Client: The target is a bacterial 2'-5' RNA ligase superfamily protein: MPAPIGERPRPEARPEPARGEGDGVLFPPDPRSARAGPLHEGRSSTSPLIVTLLLEPEAQERFDRLRAAHFPAERNHLRAHVTLFHALPGEQADAVAGDLADAARRPAFGVAVTGLRLLGRGVAYTLDAPELTALRAGLAAAWEPWLTPQDRQRHAPHVTVQNKVEPAVARALRDRLAAGFVPHRVGARGLGLWRYLGGPWAPVAECAFACTGPPAGTRRGPSRAPP

The starting nanobody is: QLQLVESGGGLVQAGGSMRLSCAASGTIFLYVMGWHRQAPGKQRELVAKIVGRRTNYDDSVKGRFTISRDNTKNTVYLQMNSLKVEDTAVYYCAAKPATSTVYSYWGQGTQVTVSS

This is the structural model for those sequences.
Amino acid sequence: MPAPIGERPRPEARPEPARGEGDGVLFPPDPRSARAGPLHEGRSSTSPLIVTLLLEPEAQERFDRLRAAHFPAERNHLRAHVTLFHALPGEQADAVAGDLADAARRPAFGVAVTGLRLLGRGVAYTLDAPELTALRAGLAAAWEPWLTPQDRQRHAPHVTVQNKVEPAVARALRDRLAAGFVPHRVGARGLGLWRYLGGPWAPVAECAFACTGPPAGTRRGPSRAPP
Amino acid sequence: QLQLVESGGGLVQAGGSMRLSCAASGTIFLYVMGWHRQAPGKQRELVAKIVGRRTNYDDSVKGRFTISRDNTKNTVYLQMNSLKVEDTAVYYCAAKPATSTVYSYWGQGTQVTVSS
Repeated sequence: MPAPIGERPRPEARPEPARGEGDGVLFPPDPRSARAGPLHEGRSSTSPLIVTLLLEPEAQERFDRLRAAHFPAERNHLRAHVTLFHALPGEQADAVAGDLADAARRPAFGVAVTGLRLLGRGVAYTLDAPELTALRAGLAAAWEPWLTPQDRQRHAPHVTVQNKVEPAVARALRDRLAAGFVPHRVGARGLGLWRYLGGPWAPVAECAFACTGPPAGTRRGPSRAPP
Repeated sequence: QLQLVESGGGLVQAGGSMRLSCAASGTIFLYVMGWHRQAPGKQRELVAKIVGRRTNYDDSVKGRFTISRDNTKNTVYLQMNSLKVEDTAVYYCAAKPATSTVYSYWGQGTQVTVSS
């Protein structure tokens, strides 16, 4: 059992130079988002790495719409995301990618969306899944010497849809979203690896979880087969 | 429910080498995997453990034993070199989730006997 690190996630209210909670976005590789030419290899090797949980497309798209609506446009460099680790050593990218591929060799799982939380100057949806807790704890144990103090803290997974606003604006949004909120589940489909570039994130790798296939013995006959 | 099956034990002369294997029924990467041993009349003791790329060894086996794993085969190994009579024991493969302080999954054990 890992030792308790802190009771609460840190608020995400820091100015832009702070390297706090990562705001990475699940992107498929996009030629226009590739910032590296040959000149970036040295700098890329030292830029910190970010690890995220990848959500199924429907949930991702919904959170992206909420973030686009509520995150200040001039400060919003990223899609919605679920950060697992904020700053791993950039020079370890190959090792981290290999470990993520190994960790991803498991069935996909669901994640409960449990409510809303104020971030001081923003709003996030809170998440919970025993599978995610176990997955993140295993990675943290494997990477322990590389963890920053932020990444050693107790992990409280969430999806930020607003930050960098006045506290009264954040409270108004939290209250509005909470009034219509119904607890529900979303699918997690894999793990993402990114480099932090001072605002935007560059994709490094994406490792999909194994698909859950049809129940065994259900592909034939009319009695119990799924479509 | 992770199931663990050891193999590779047997009789070996002092100074010899032996490799134990532990086949797991599922993915082992996110578990802390350990080899424990129990000599007759003694308490079970942790010999070596591995989590991610990190290994730790009991002082009595450092430099002689190496724990490793193959995540694609879900198998953990213990390479034992320079064996001594006092290494004679039943060796157990065990696993625990990283969130636990207790090994929750155990194999049935394999006997290693080191003769002089």

Consultant: All structures and outcomes here are model predictions, not laboratory measurements.

Client: What happens with S100→M and T101→F in the binder's CDR3?

Consultant: Neither original residue has a steady hold on the target. The variant ranks worse than the start, and the model cannot place it with confidence. Larger hydrophobic side chains may disturb the loop, though their effects cannot be separated.

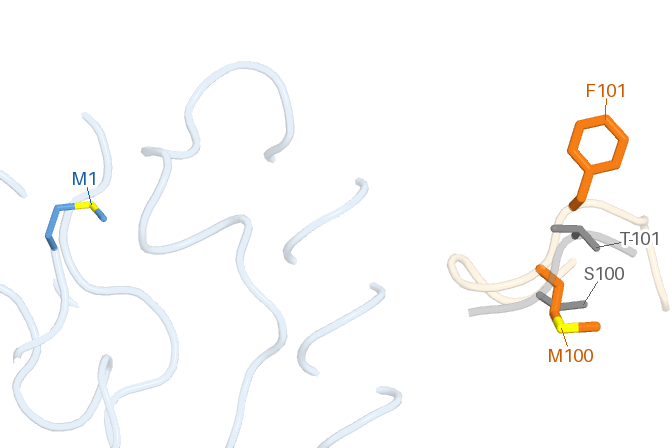
S100→M and T101→F, with old side chains in gray, new ones in orange and target M1 in blue. Only one of the repeated predictions is pictured each time, with dashes for its possible hydrogen bonds; some don't hold up in repeat predictions, and the text doesn't count them.

Client: And F29→Y in CDR1?

Consultant: F29 lies against the target's helical residues D99, D102, A103 and L139. Tyrosine is predicted to diminish binding sharply, and no reliable pose emerges. It adds only a hydroxyl, so the site probably lacks room or a hydrogen-bond partner for that group.

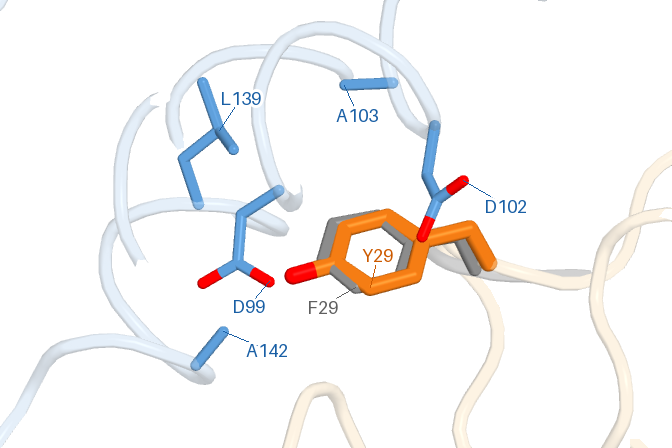
F29→Y among target D99, D102, A103, L139 and A142.

Client: What about L30→N, next door?

Consultant: L30 touches target L135, G138 and L139. The calculation disfavors this variant, and its placement is uncertain. A polar amide is likely a poor match for that nonpolar patch.

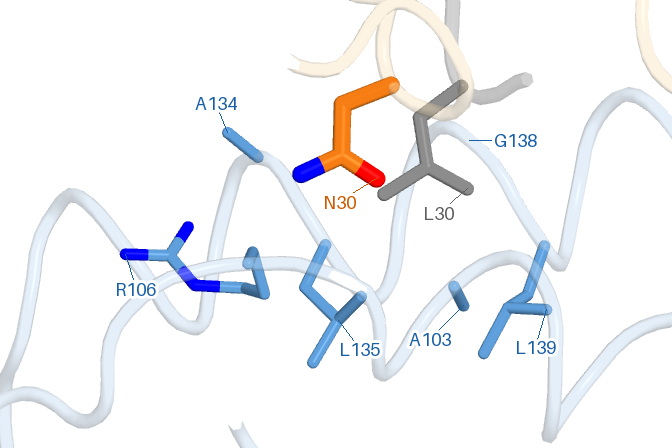
L30→N with target A103, R106, A134, L135, G138 and L139.

Client: How does T99→G in the binder's CDR3 fare?

Consultant: T99 only grazes target A137. The variant ranks about the same, so the start remains the best design so far. Glycine makes no lasting contact, suggesting that the light touch contributes little here.

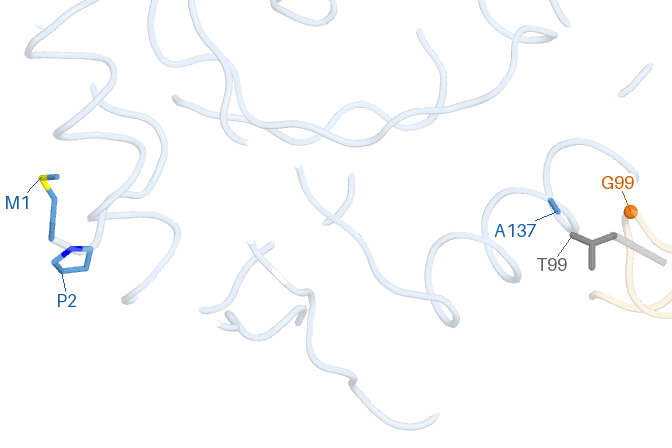
Binder T99→G with target M1, P2 and A137.

Client: Suppose the binder gets T99→D together with V32→I in CDR1.

Consultant: T99 has that marginal contact with target A137, while V32 has no consistent partner. This pair ranks better, and both mutations carry forward. The pose shifts, and binder D99 brushes target T133, A134 and A137, with I32 still off the interface. Such faint contacts do not explain the gain, and neither mutation can be credited alone.

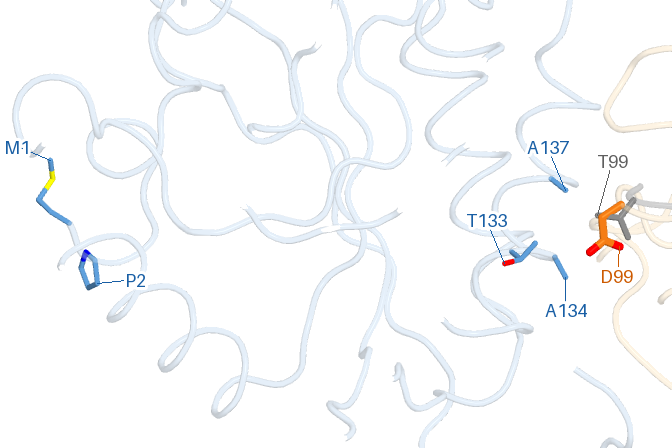
Binder T99→D with target M1, P2, T133, A134 and A137.

Client: On that design, what does G52→A in CDR2 do?

Consultant: G52 just reaches target A142. By the model, the variant is less likely to bind, even though alanine now rests against A142. An added contact need not help: the loop may depend on glycine's small size or backbone freedom.

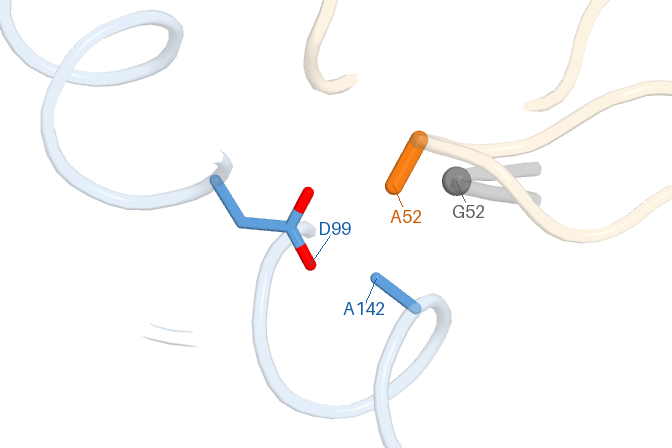
G52→A beside target D99 and A142.

Client: What if G52→A comes with M33→I in CDR1 and T101→K in CDR3?

Consultant: G52 skims target A142, and neither M33 nor T101 engages the target steadily. The combination ranks far worse than the best design so far. A52 lightly touches target D99 and A142, and binder R54 gains contact with A142, while I33 and K101 find no stable partner. Losing glycine may contribute, but the contacts do not account for so large a drop.

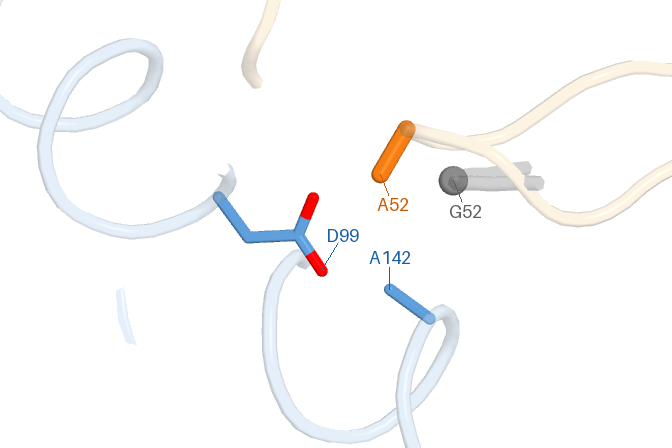
G52→A in the triple variant, with target D99 and A142.

Client: And M33→I by itself?

Consultant: M33 sits outside the contact surface. Its replacement is inferior by the score. Isoleucine also stays off the target, but the pose moves, perhaps because a branched side chain alters packing within the nanobody. Both M33→I and G52→A therefore carry a cost individually.

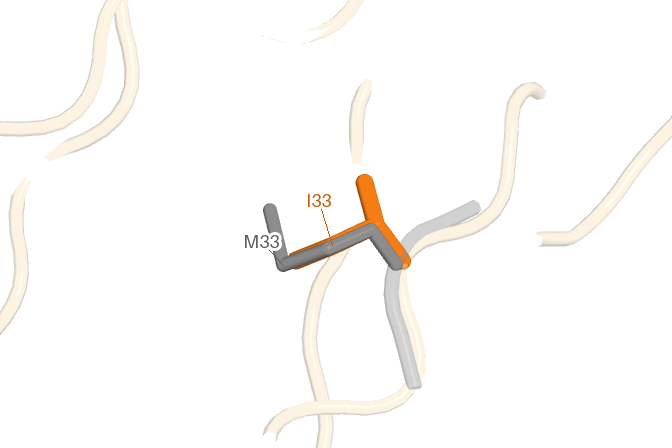
M33→I, with no target residue near enough to draw.

Client: How about L30→V, with K96→R and S104→D in CDR3?

Consultant: In the best design so far, L30 meets target A103, L135 and G138, while K96 and S104 have no regular contacts. The trio is predicted to boost binding, and all three are kept. V30 touches only target A103, and R96 and D104 remain off the interface. In the shifted pose, binder F29 trades target A103 for A142, and binder V51 loses A142. The shorter valine may let CDR1 settle differently, though this variant does not isolate it.

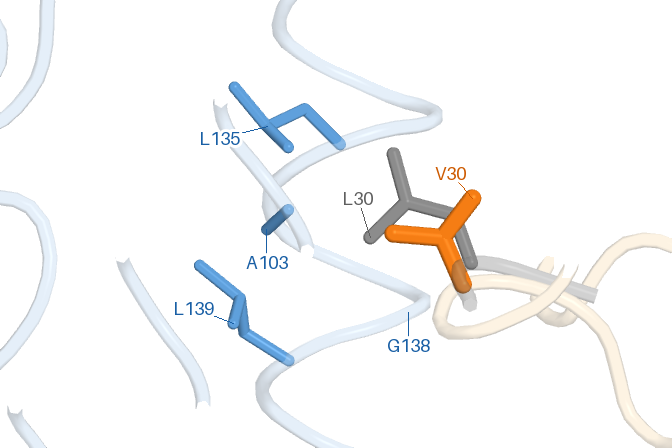
L30→V with target A103, L135, G138 and L139.

Client: What comes of G52→N, R53→G and D99→T in the binder?

Consultant: R53, in CDR2, forms a salt bridge with target D99, and both leans on target A95 and hydrogen-bonds to its backbone. G52 grazes target A142, and the binder's own D99 grazes target T133, A134 and A137. The calculation strongly disfavors this variant and gives no trustworthy pose. Removing the arginine's charge pairing is a plausible cause, possibly compounded by crowding at binder position 52.

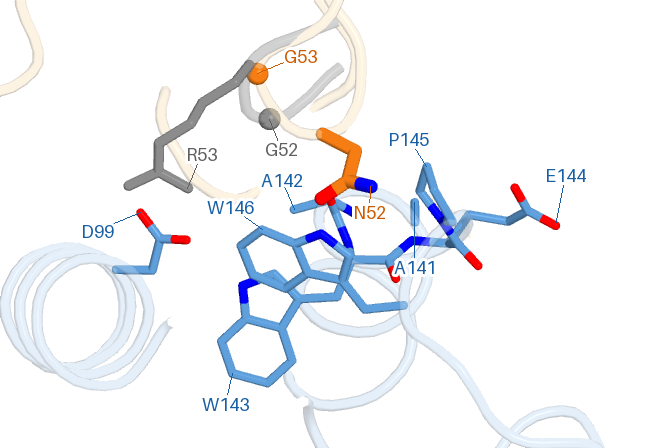
G52→N and R53→G laid onto the earlier design's pose, with target D99 and A141 through W146.

Client: What if V30→L restores the original leucine?

Consultant: V30 sits against target A103. The reversal ranks worse, so valine stays. Leucine contacts target L135 instead, while binder F29 gains target A103 and L139 but loses A142. This isolates a preference for valine in the current design. Taken with the asparagine result, it suggests that the position suits a compact nonpolar residue, perhaps because of how that seats the neighboring ring.

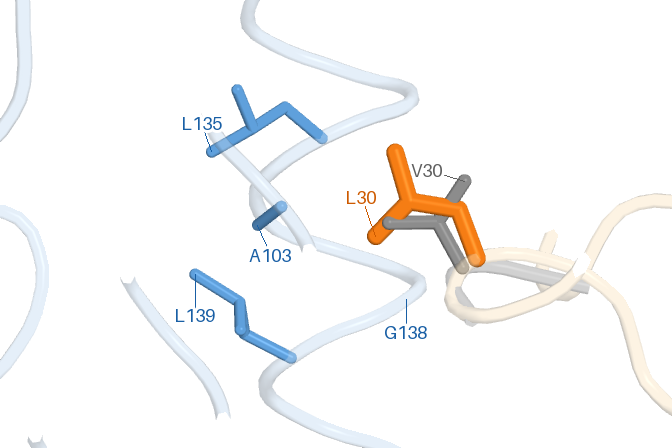
V30→L with target A103, L135, G138 and L139.

Client: How do T27→D and F29→N in CDR1 do together?

Consultant: T27 makes glancing contact with target D102 and R105, and F29 nestles against target D99, D102 and A142. This variant is much less likely to bind, by the model, which cannot settle on its placement. Asparagine gives up the ring's broad packing surface, and aspartate could be repelled by target D102. Either or both may be responsible.

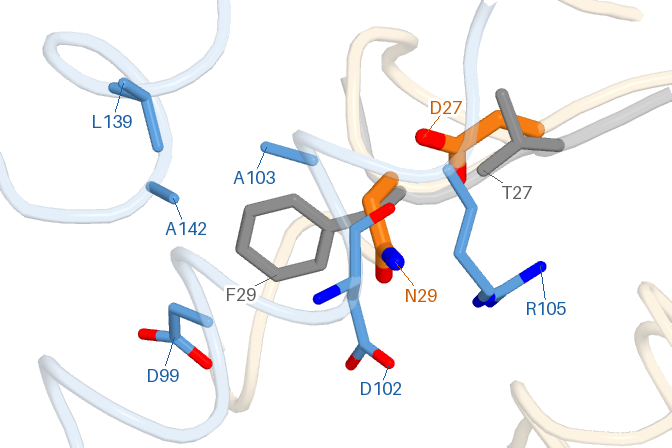
T27→D and F29→N laid onto the earlier design's pose, with target D99, D102, A103, R105, L139 and A142.

Client: What does T101→K do alone?

Consultant: T101 still has no persistent target contact. Lysine is superior by the score and joins the best design so far. It makes no steady contact either, but the pose adjusts, bringing binder T27 against target R105 and binder F29 against target L139. The benefit thus seems indirect. This mutation was also in the poorly ranked combination with M33→I and G52→A, so a group's outcome need not apply to each member.

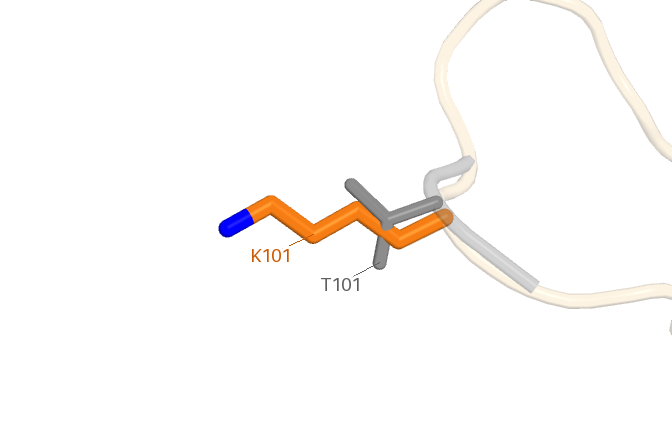
T101→K, with no target residue close enough to show.

Client: And the binder's D99→T on its own?

Consultant: The aspartate lightly brushes target T133, A134 and A137. Restoring threonine is favored by the calculation, and it is kept. The pose shifts, and T99 rests against target T133. Its neutral, methyl-bearing side chain may fit this helix surface better in the current pose, although it showed no advantage over glycine in the starting design. The earlier gain with aspartate may have come from V32→I, or depended on the surrounding sequence.

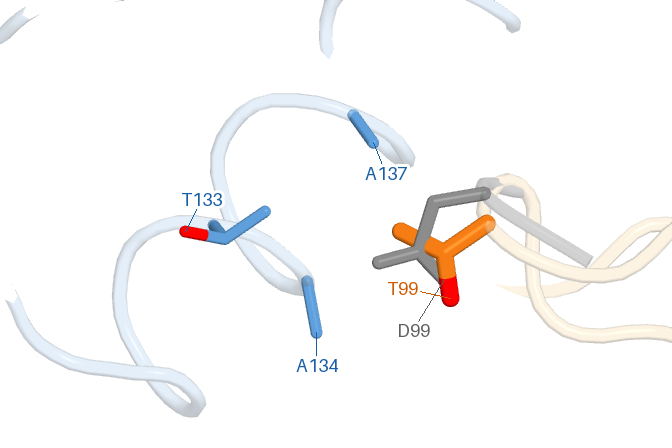
Binder D99→T with target T133, A134 and A137.

Client: Which design is best overall?

Consultant: That one, which ranks far better than the start and has a confidently predicted interface. It carries L30→V, V32→I, K96→R, T101→K and S104→D, with threonine back at position 99: QLQLVESGGGLVQAGGSMRLSCAASGTIFVYIMGWHRQAPGKQRELVAKIVGRRTNYDDSVKGRFTISRDNTKNTVYLQMNSLKVEDTAVYYCAARPATSKVYDYWGQGTQVTVSS

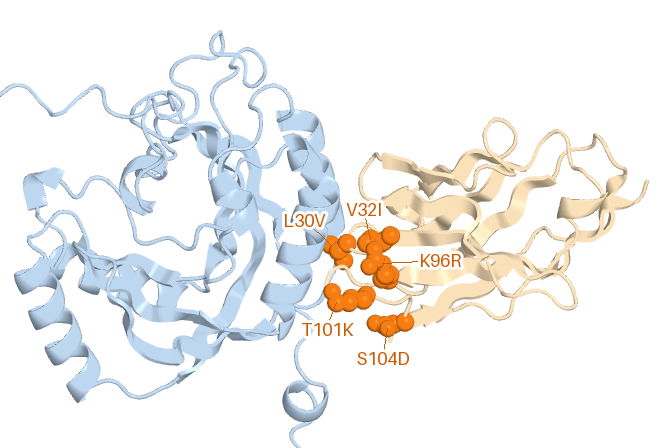
The whole final complex, with the target in pale blue, the binder in pale orange and side chains that differ from the start as orange spheres.

Client: So what does this target want from a binder?

Consultant: The predictions favor close nonpolar packing against its helices, surrounded by polar contacts. At the center, binder F29 lays a plain aromatic ring against target D99, D102, L139 and A142, and a compact V30 meets target A103. In CDR2, they favor glycine at 52 and appear to favor a positive R53 paired with target D99, though that arginine is never changed alone. In CDR3, threonine at 99 and lysine at 101 are preferred in the final setting, the lysine without any steady contact.

Other modelled contacts are not tested individually. Binder T27 hydrogen-bonds to the backbone of target D102 and lies against R105. In the framework, N71 hydrogen-bonds to target D102 and R105, and N74 to R105. Binder R54 bonds to the backbone of target A141 and rests on P145, while the binder's small nonpolar V51 and A98 cover target A141 and A137, respectively.

The predictions argue against tyrosine at binder position 29, asparagine or leucine at 30, isoleucine at 33 and alanine at 52. On the weaker evidence of combined mutations, they also discourage removing the F29 ring or the R53 charge, placing an acid at 27, and putting bulky hydrophobic residues at 100 and 101.